The surface our binder covers is a mixed one: a loop carrying a phenylalanine and a few smaller residues, a second phenylalanine on a nearby strand, and charged side chains around them. It belongs to a metalloprotease from Actinomycetes, and our sequence may be just one domain of that protein.

Here is the target: MRVSVIRSGGFAGVERRGECDTASDPALRDLLDRVDLDGIPPPGRVPDRFVYEIDVDGRVTTVGEAELTGPLRALVRHVLGDPG

And here is the starting design, a three-helix minibinder of 73 residues: SVETAQDHADDFFILVEMKTKNGKFVASKAELKRMIRVAELTIGAAIAYNLSEAIISRLKSIHERIVKEYNSR

Co-folded model of the target and the binder:
């Protein structure tokens, strides 16, 4: 299972990217098991907030900074912290 | 959160690096003005979430340098 994250927005407008695969990353699998991407409300239009585009095997979910909490935050930080 | 404030700071450092060559700012006056606003927002978040004194000091130092360059043009 391939997971990629793009973080955009923020004060500086700099884009950050990360990518992981469960085949070589057992911690990624554990993180994905704790996340429910189906119930996340779309991000609001707040120009200085971070926006996250999360792609799991081609299924894209867009998440705003306000919604990046709990297991989802852990997943995103793992993927962005492990450029791969 | 603290992690979010750190992410803003990291992105600001990247922005500054993109606009610096050989230790000199290569940004237009308009770009410097935008960078001042970004620096101020970043410092505000860093203070609000108690990032390290080293990070806050570095941010303030860079902000001061950008302001001086902006005013010199």
């Amino acid at each position: 299972m391939r997971v990629s994250v793009i973080r955009s927005g923020g004060f500086a407008g700099v884009e950050r990217r990360g990518e992981c695969d469960t085949a070589s990353d057992p911690a990624l699998r554990d993180l994905l098991d704790r996340v429910d991407l189906d119930g996340i409300p779309p991000p609001g239009r707040v120009p200085d907030r971070f926006v996250y585009e999360i792609d799991v095997d081609g299924r894209v979910t867009t998440v705003g900074e306000a919604e990046l909490t709990g297991p989802l935050r852990a997943l995103v930080r793992h993927v962005l912290g492990d450029p791969g | 959160s603290v992690e979010t404030a750190q992410d803003h700071a990291d992105d600001f450092f990247i922005l500054v690096e993109m606009k610096t060559k050989n230790g000199k700012f290569v940004a237009s006056k308009a770009e410097l003005k935008r960078m001042i606003r970004v620096a101020e927002l970043t410092i505000g978040a860093a203070i609000a979430y108690n990032l390290s004194e080293a990070i806050i000091s570095r941010l303030k130092s860079i902000h001061e340098r950008i302001v001086k360059e902006y005013n010199s043009r």

Every structure here is computed, and every verdict rests on a predicted interface score, not on a measured affinity.

At the start, the binder's first helix sets T4 and H8 against target F50, with H8 also reaching the loop at G10 and F11. Binder D7 pairs with target R7 and R77, and binder D11 with R7. From the second helix, V38 and L41 cover target F11, while R34 hydrogen-bonds to the backbone of target A12. Each round mutates the best design so far, the current lead.

We begin with H8M and D11I, which score far below the starting design. The mutations remove a ring that rests on target G10, F11 and F50, and an acid that pairs with target R7. The variant cannot be placed reliably on the target, and either loss could be responsible.

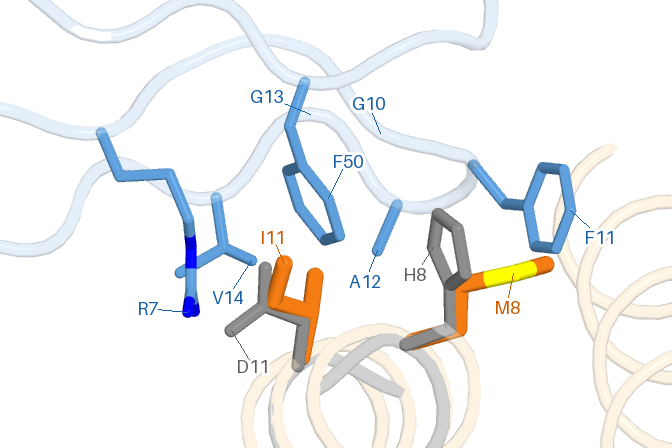
H8M and D11I laid onto the earlier pose near target R7, F11 and F50, with old side chains gray, new ones orange and target residues blue. Here and below, any dashes link polar atoms that lie close in one sampled model; some don't hold up in repeat predictions, and the text doesn't count them.

Round two tries H8N with I62T, and the pair is expected to help. The asparagine keeps touching target F11 and F50 and adds a hydrogen bond to the F11 backbone, while binder R37 gains a salt bridge to target D48. Position 62 has no lasting contact, so the amide is the likelier cause. Both mutations go forward.

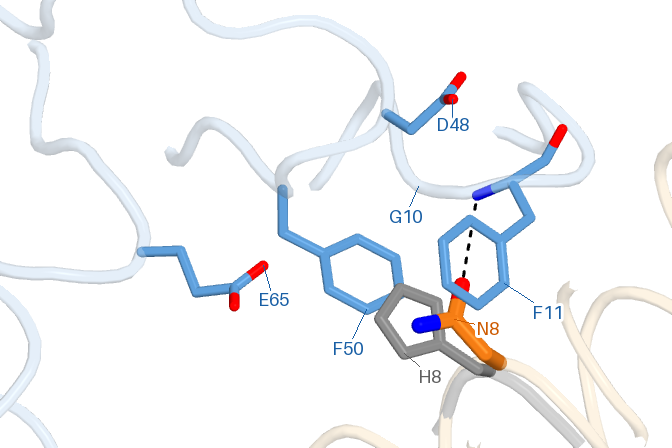
H8N beside target G10, F11, D48 and F50.

Next, N8E, V38I and S61K together score below the current lead. Glutamate keeps the backbone hydrogen bond, I38 still meets target F11 and A12, and position 61 stays off the interface. But binder A45 loses its contact with F11, perhaps because the larger side chains shift how that ring sits.

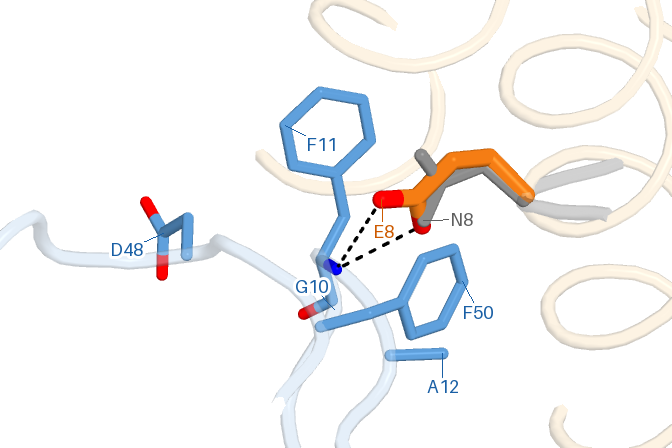
N8E with target G10, F11 and F50.

Round four brings T4I, M18R and I47E, and it scores above the current lead. Where threonine touches only target F50 in that design, isoleucine reaches target E65 too, plausibly giving the aromatic ring more nonpolar cover. The new R18 just grazes target V14 and E15, and E47 finds no regular partner. We cannot divide the credit, and all three are kept.

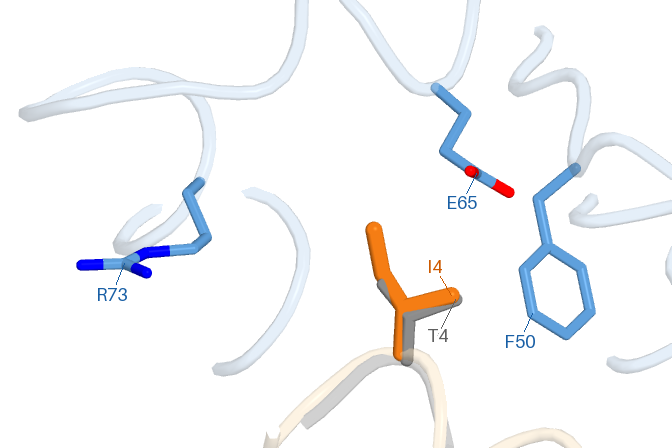
T4I near target F50, E65 and R73.

What about D7E, N8Y and T42F? They are expected to hurt badly, and no dependable complex emerges. In the current lead, D7 bridges target R7 and R77, N8 bonds to the target loop, and T42 skims target F11. All three side chains grow, so crowding is a reasonable guess.

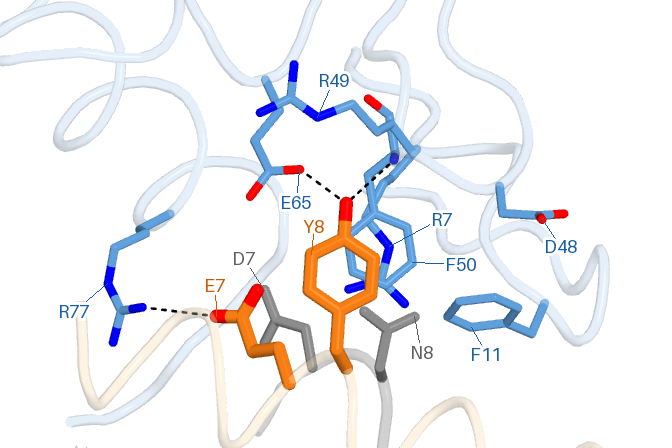
N8Y and D7E with target R7, F11, F50 and R77.

With I36V, L59A and E64K, the score stays about level. Two hydrophobic side chains shrink and a charge reverses, but none of these positions holds onto the target before or after. The current lead stands.

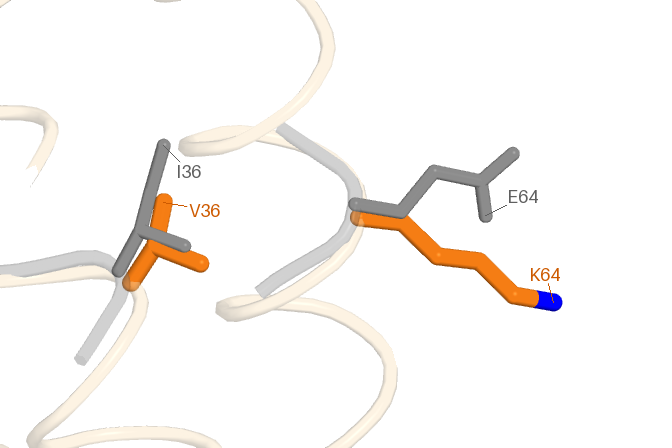
I36V and E64K, with no target residue close enough to draw.

Round seven, N22G, H63R and I66V, is expected to make little difference. These sit in a binder loop and the third helix, outside the interface. Binder D11 does pick up a salt bridge to target R16, without evident benefit, and the mutations are dropped.

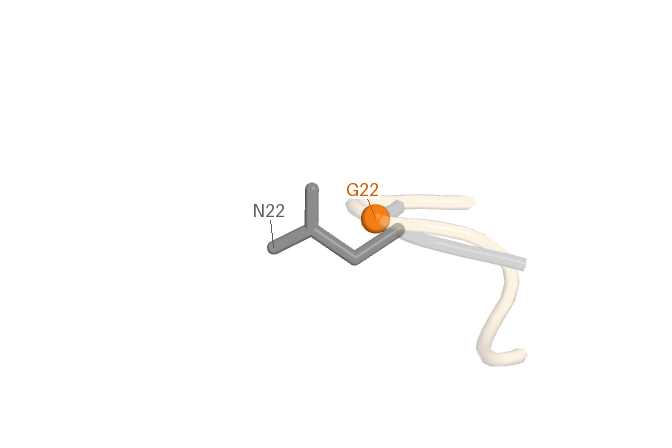
N22G, with no target residue within drawing range.

Combining I36V, H63R and I66V also scores on a par with the current lead. Neither the old nor the new side chains engage the target consistently, and nothing is carried forward.

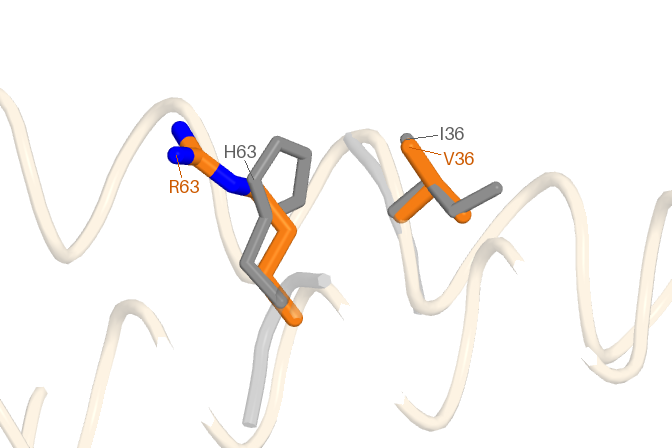
I36V and H63R, with no target residue near enough to show.

Now we take N8S, R34K and R37K, which land far below the current lead. Serine still touches target F11 but gives up the backbone hydrogen bond and target F50. The lysines keep their positive charge, yet K34 loses the bond to target A12 and K37 the bridge to target D48. Binder A45 also leaves F11, and added contact between binder D7 and target R7 evidently fails to compensate.

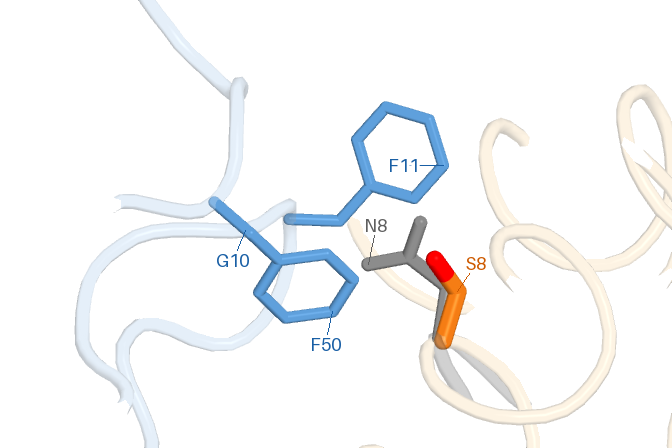
N8S facing target G10, F11 and F50.

In round ten, N8V, L41V and T42L are expected to hurt a great deal. All three positions border target F11. Valine at 8 has no side-chain group for hydrogen bonding, and valine at 41 has less reach than leucine. Both may matter, though without a trustworthy placement we cannot inspect the new contacts.

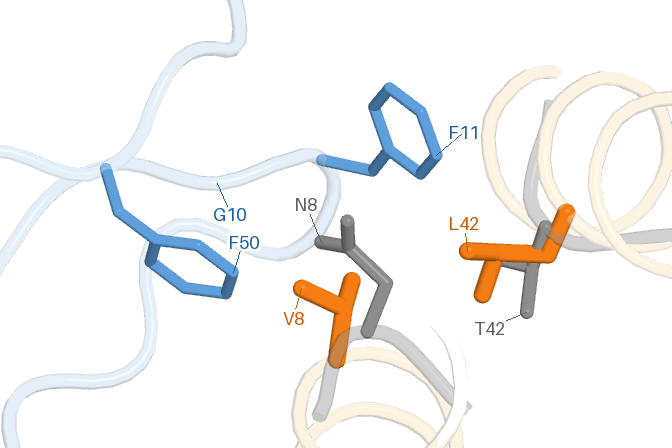
N8V and T42L laid onto the earlier pose beside target G10, F11 and F50.

Then come Y49G, I55T and L59A, and this variant scores above the current lead. Each shortens a side chain in the second or third helix, at a position with no persistent target contact either way. The contacts do not explain the gain. All three join the current lead.

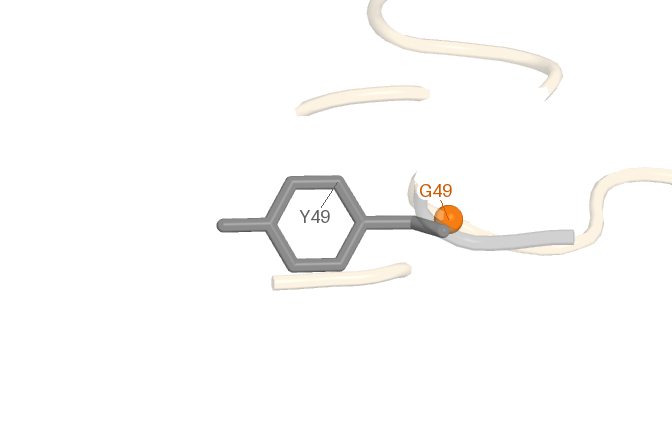
Y49G, with no target residue close enough to appear.

Round twelve pairs I4K with R34M and is expected to hurt. Lysine still lies against target F50 and E65, and even forms a salt bridge with E65. Methionine, however, loses the hydrogen bond to target A12, and binder R37 lets go of target D48. The losses along the second helix may outweigh the new charge pair.

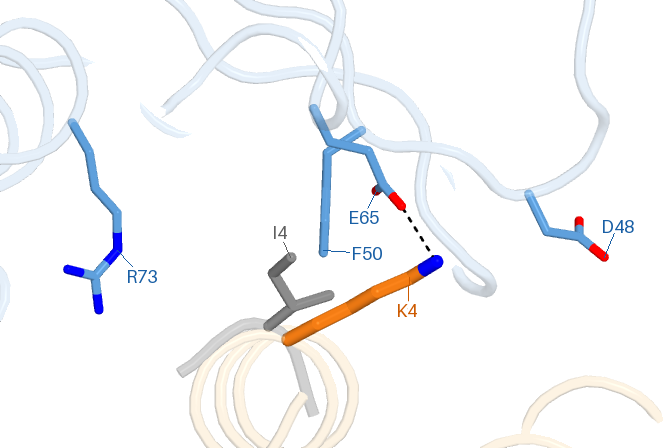
I4K among target D48, F50, E65 and R73.

At the same positions, I4V and R34H score about even with the current lead, which stays in place. Valine preserves the contacts with target F50 and E65, while histidine only brushes target F11 and A12. So the hydrogen bond from binder R34 looks dispensable, and its loss alone probably doesn't explain the previous round.

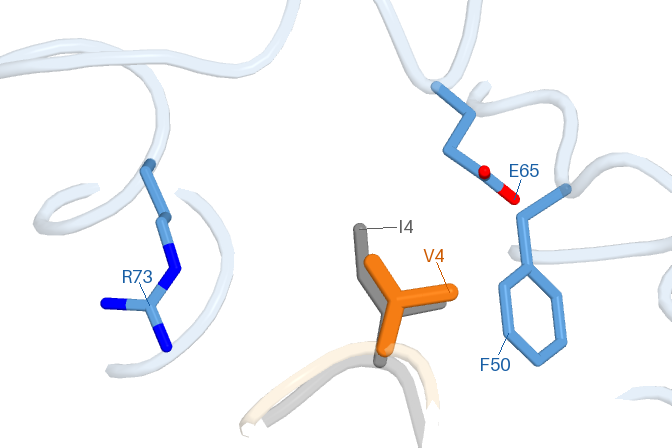
I4V next to target F50, E65 and R73.

For D11I with V38L, the score falls far below the current lead, and the binder finds no convincing position. Isoleucine cannot replace the salt bridge from binder D11 to target R7, and leucine adds bulk where valine meets target F11 and A12. Both rounds containing D11I have gone this way, which casts suspicion on losing the acid.

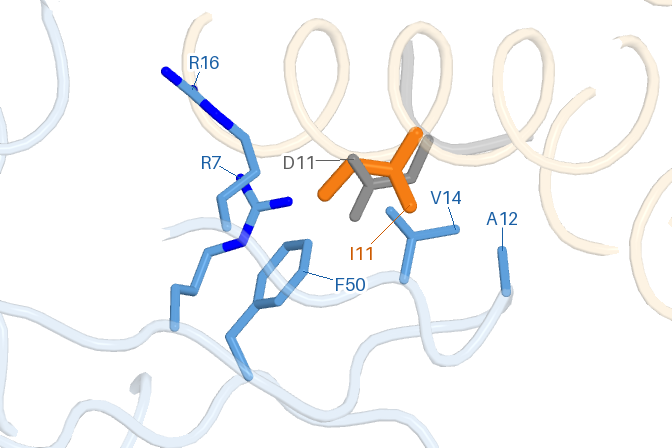
D11I laid onto the earlier pose near target R7, V14 and R16.

Round fifteen makes D7Y, D11R and L41I, a set expected to hurt severely. Both acids that pair with target R7 disappear, and one becomes a positive charge that could repel it. The side chain at 41, against target F11, changes shape as well. Again the predicted arrangement is too uncertain to read.

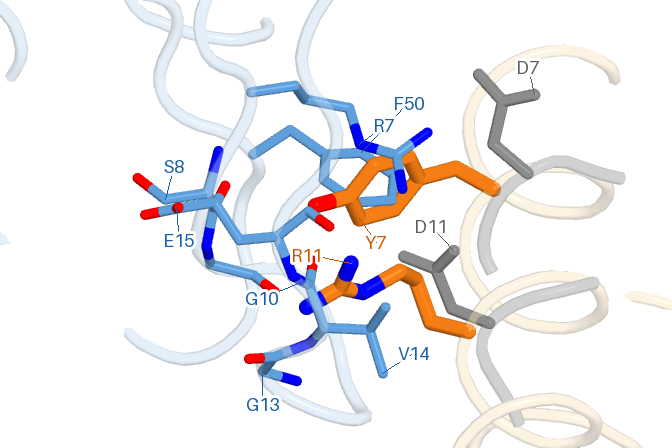
D11R and D7Y laid onto the earlier pose by target R7, V14 and F50.

L15F together with V38L scores below the current lead. Phenylalanine extends the contact with target A12 to target V14, and leucine stays on target F11 and A12, so the contacts offer no clear reason. Still, V38L appears here with a milder penalty, which suggests that D11I contributes to the collapse in round fourteen.

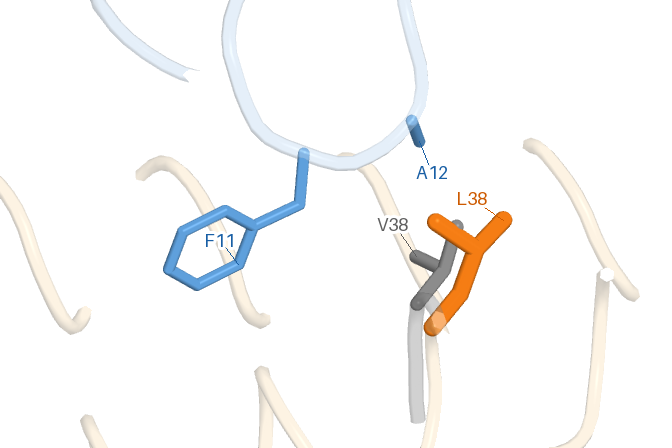
V38L against target F11 and A12.

When we make N8D, V38I and T42I, the design scores far below the current lead. Aspartate keeps asparagine's contacts, I38 keeps valine's, and I42 now sits against target F11. Yet binder R37 parts from target D48, and binder A45 from F11. A negative charge at 8 may be unwelcome, or the extra bulk may displace the second helix.

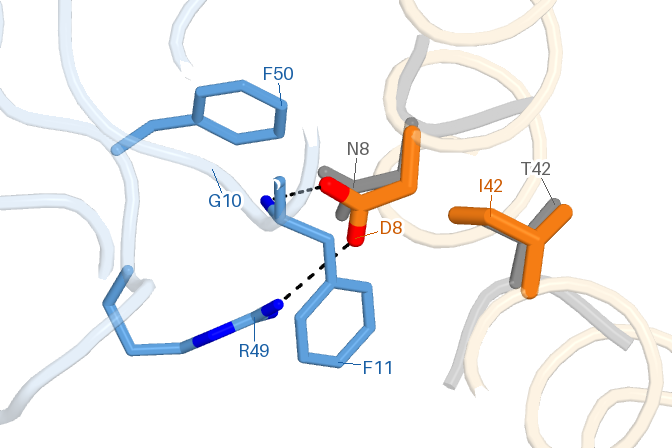
N8D and T42I around target G10, F11 and F50.

Round eighteen tries N8W and F12V, which are expected to hurt greatly. Tryptophan touches target F11 and F50 but lacks the backbone hydrogen bond, while position 12 remains at the fringe of target A12. Binder L15, R37 and A45 lose target A12, D48 and F11 respectively, as though the big ring wedges the surfaces apart.

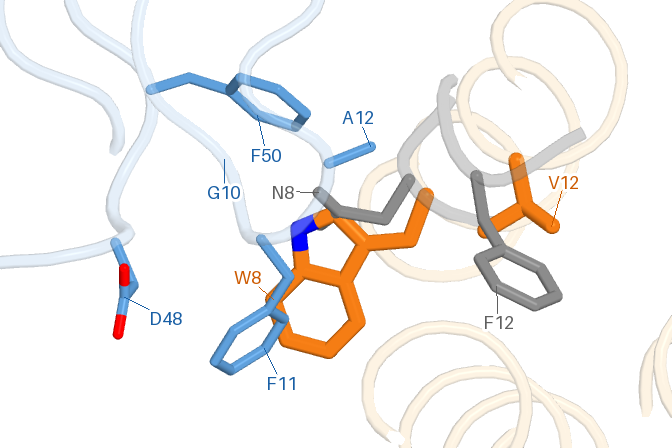
N8W and F12V with target F11, A12, D48 and F50.

The best design is therefore the one from round eleven. It carries T4I, H8N, M18R, I47E, Y49G, I55T, L59A and I62T, scores far above the start, and has a confidently predicted interface.

Here is its sequence: SVEIAQDNADDFFILVERKTKNGKFVASKAELKRMIRVAELTIGAAEAGNLSEATISRAKSTHERIVKEYNSR

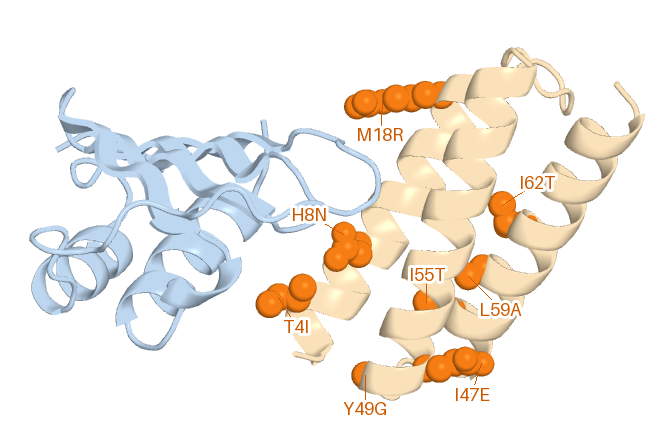
The final complex, with the target pale blue, the binder pale orange and side chains that differ from the start as orange spheres.

So what does this target want? Along the binder's first helix, the predictions favor a branched hydrophobic residue at 4, isoleucine or valine, against target F50. They favor aspartates at 7 and 11 for target R7 and R77, with binder E3 also pairing with target R73. At 8 they favor asparagine, a compact, neutral side chain that touches both phenylalanines and bonds to the loop backbone.

Around that loop, the favored design sets binder I14 and L15 on target V14 and A12, and surrounds target F11 with the nonpolar V38, L41 and A45. Binder R37 reaches target D48, while position 34 appears to tolerate histidine.

The predictions disfavor designs that replace N8, alter either aspartate or enlarge positions 38 and 42, though each such mutation comes with others. They lean toward a close fit around the two phenylalanines, with the surrounding charges paired and no added bulk beside target F11.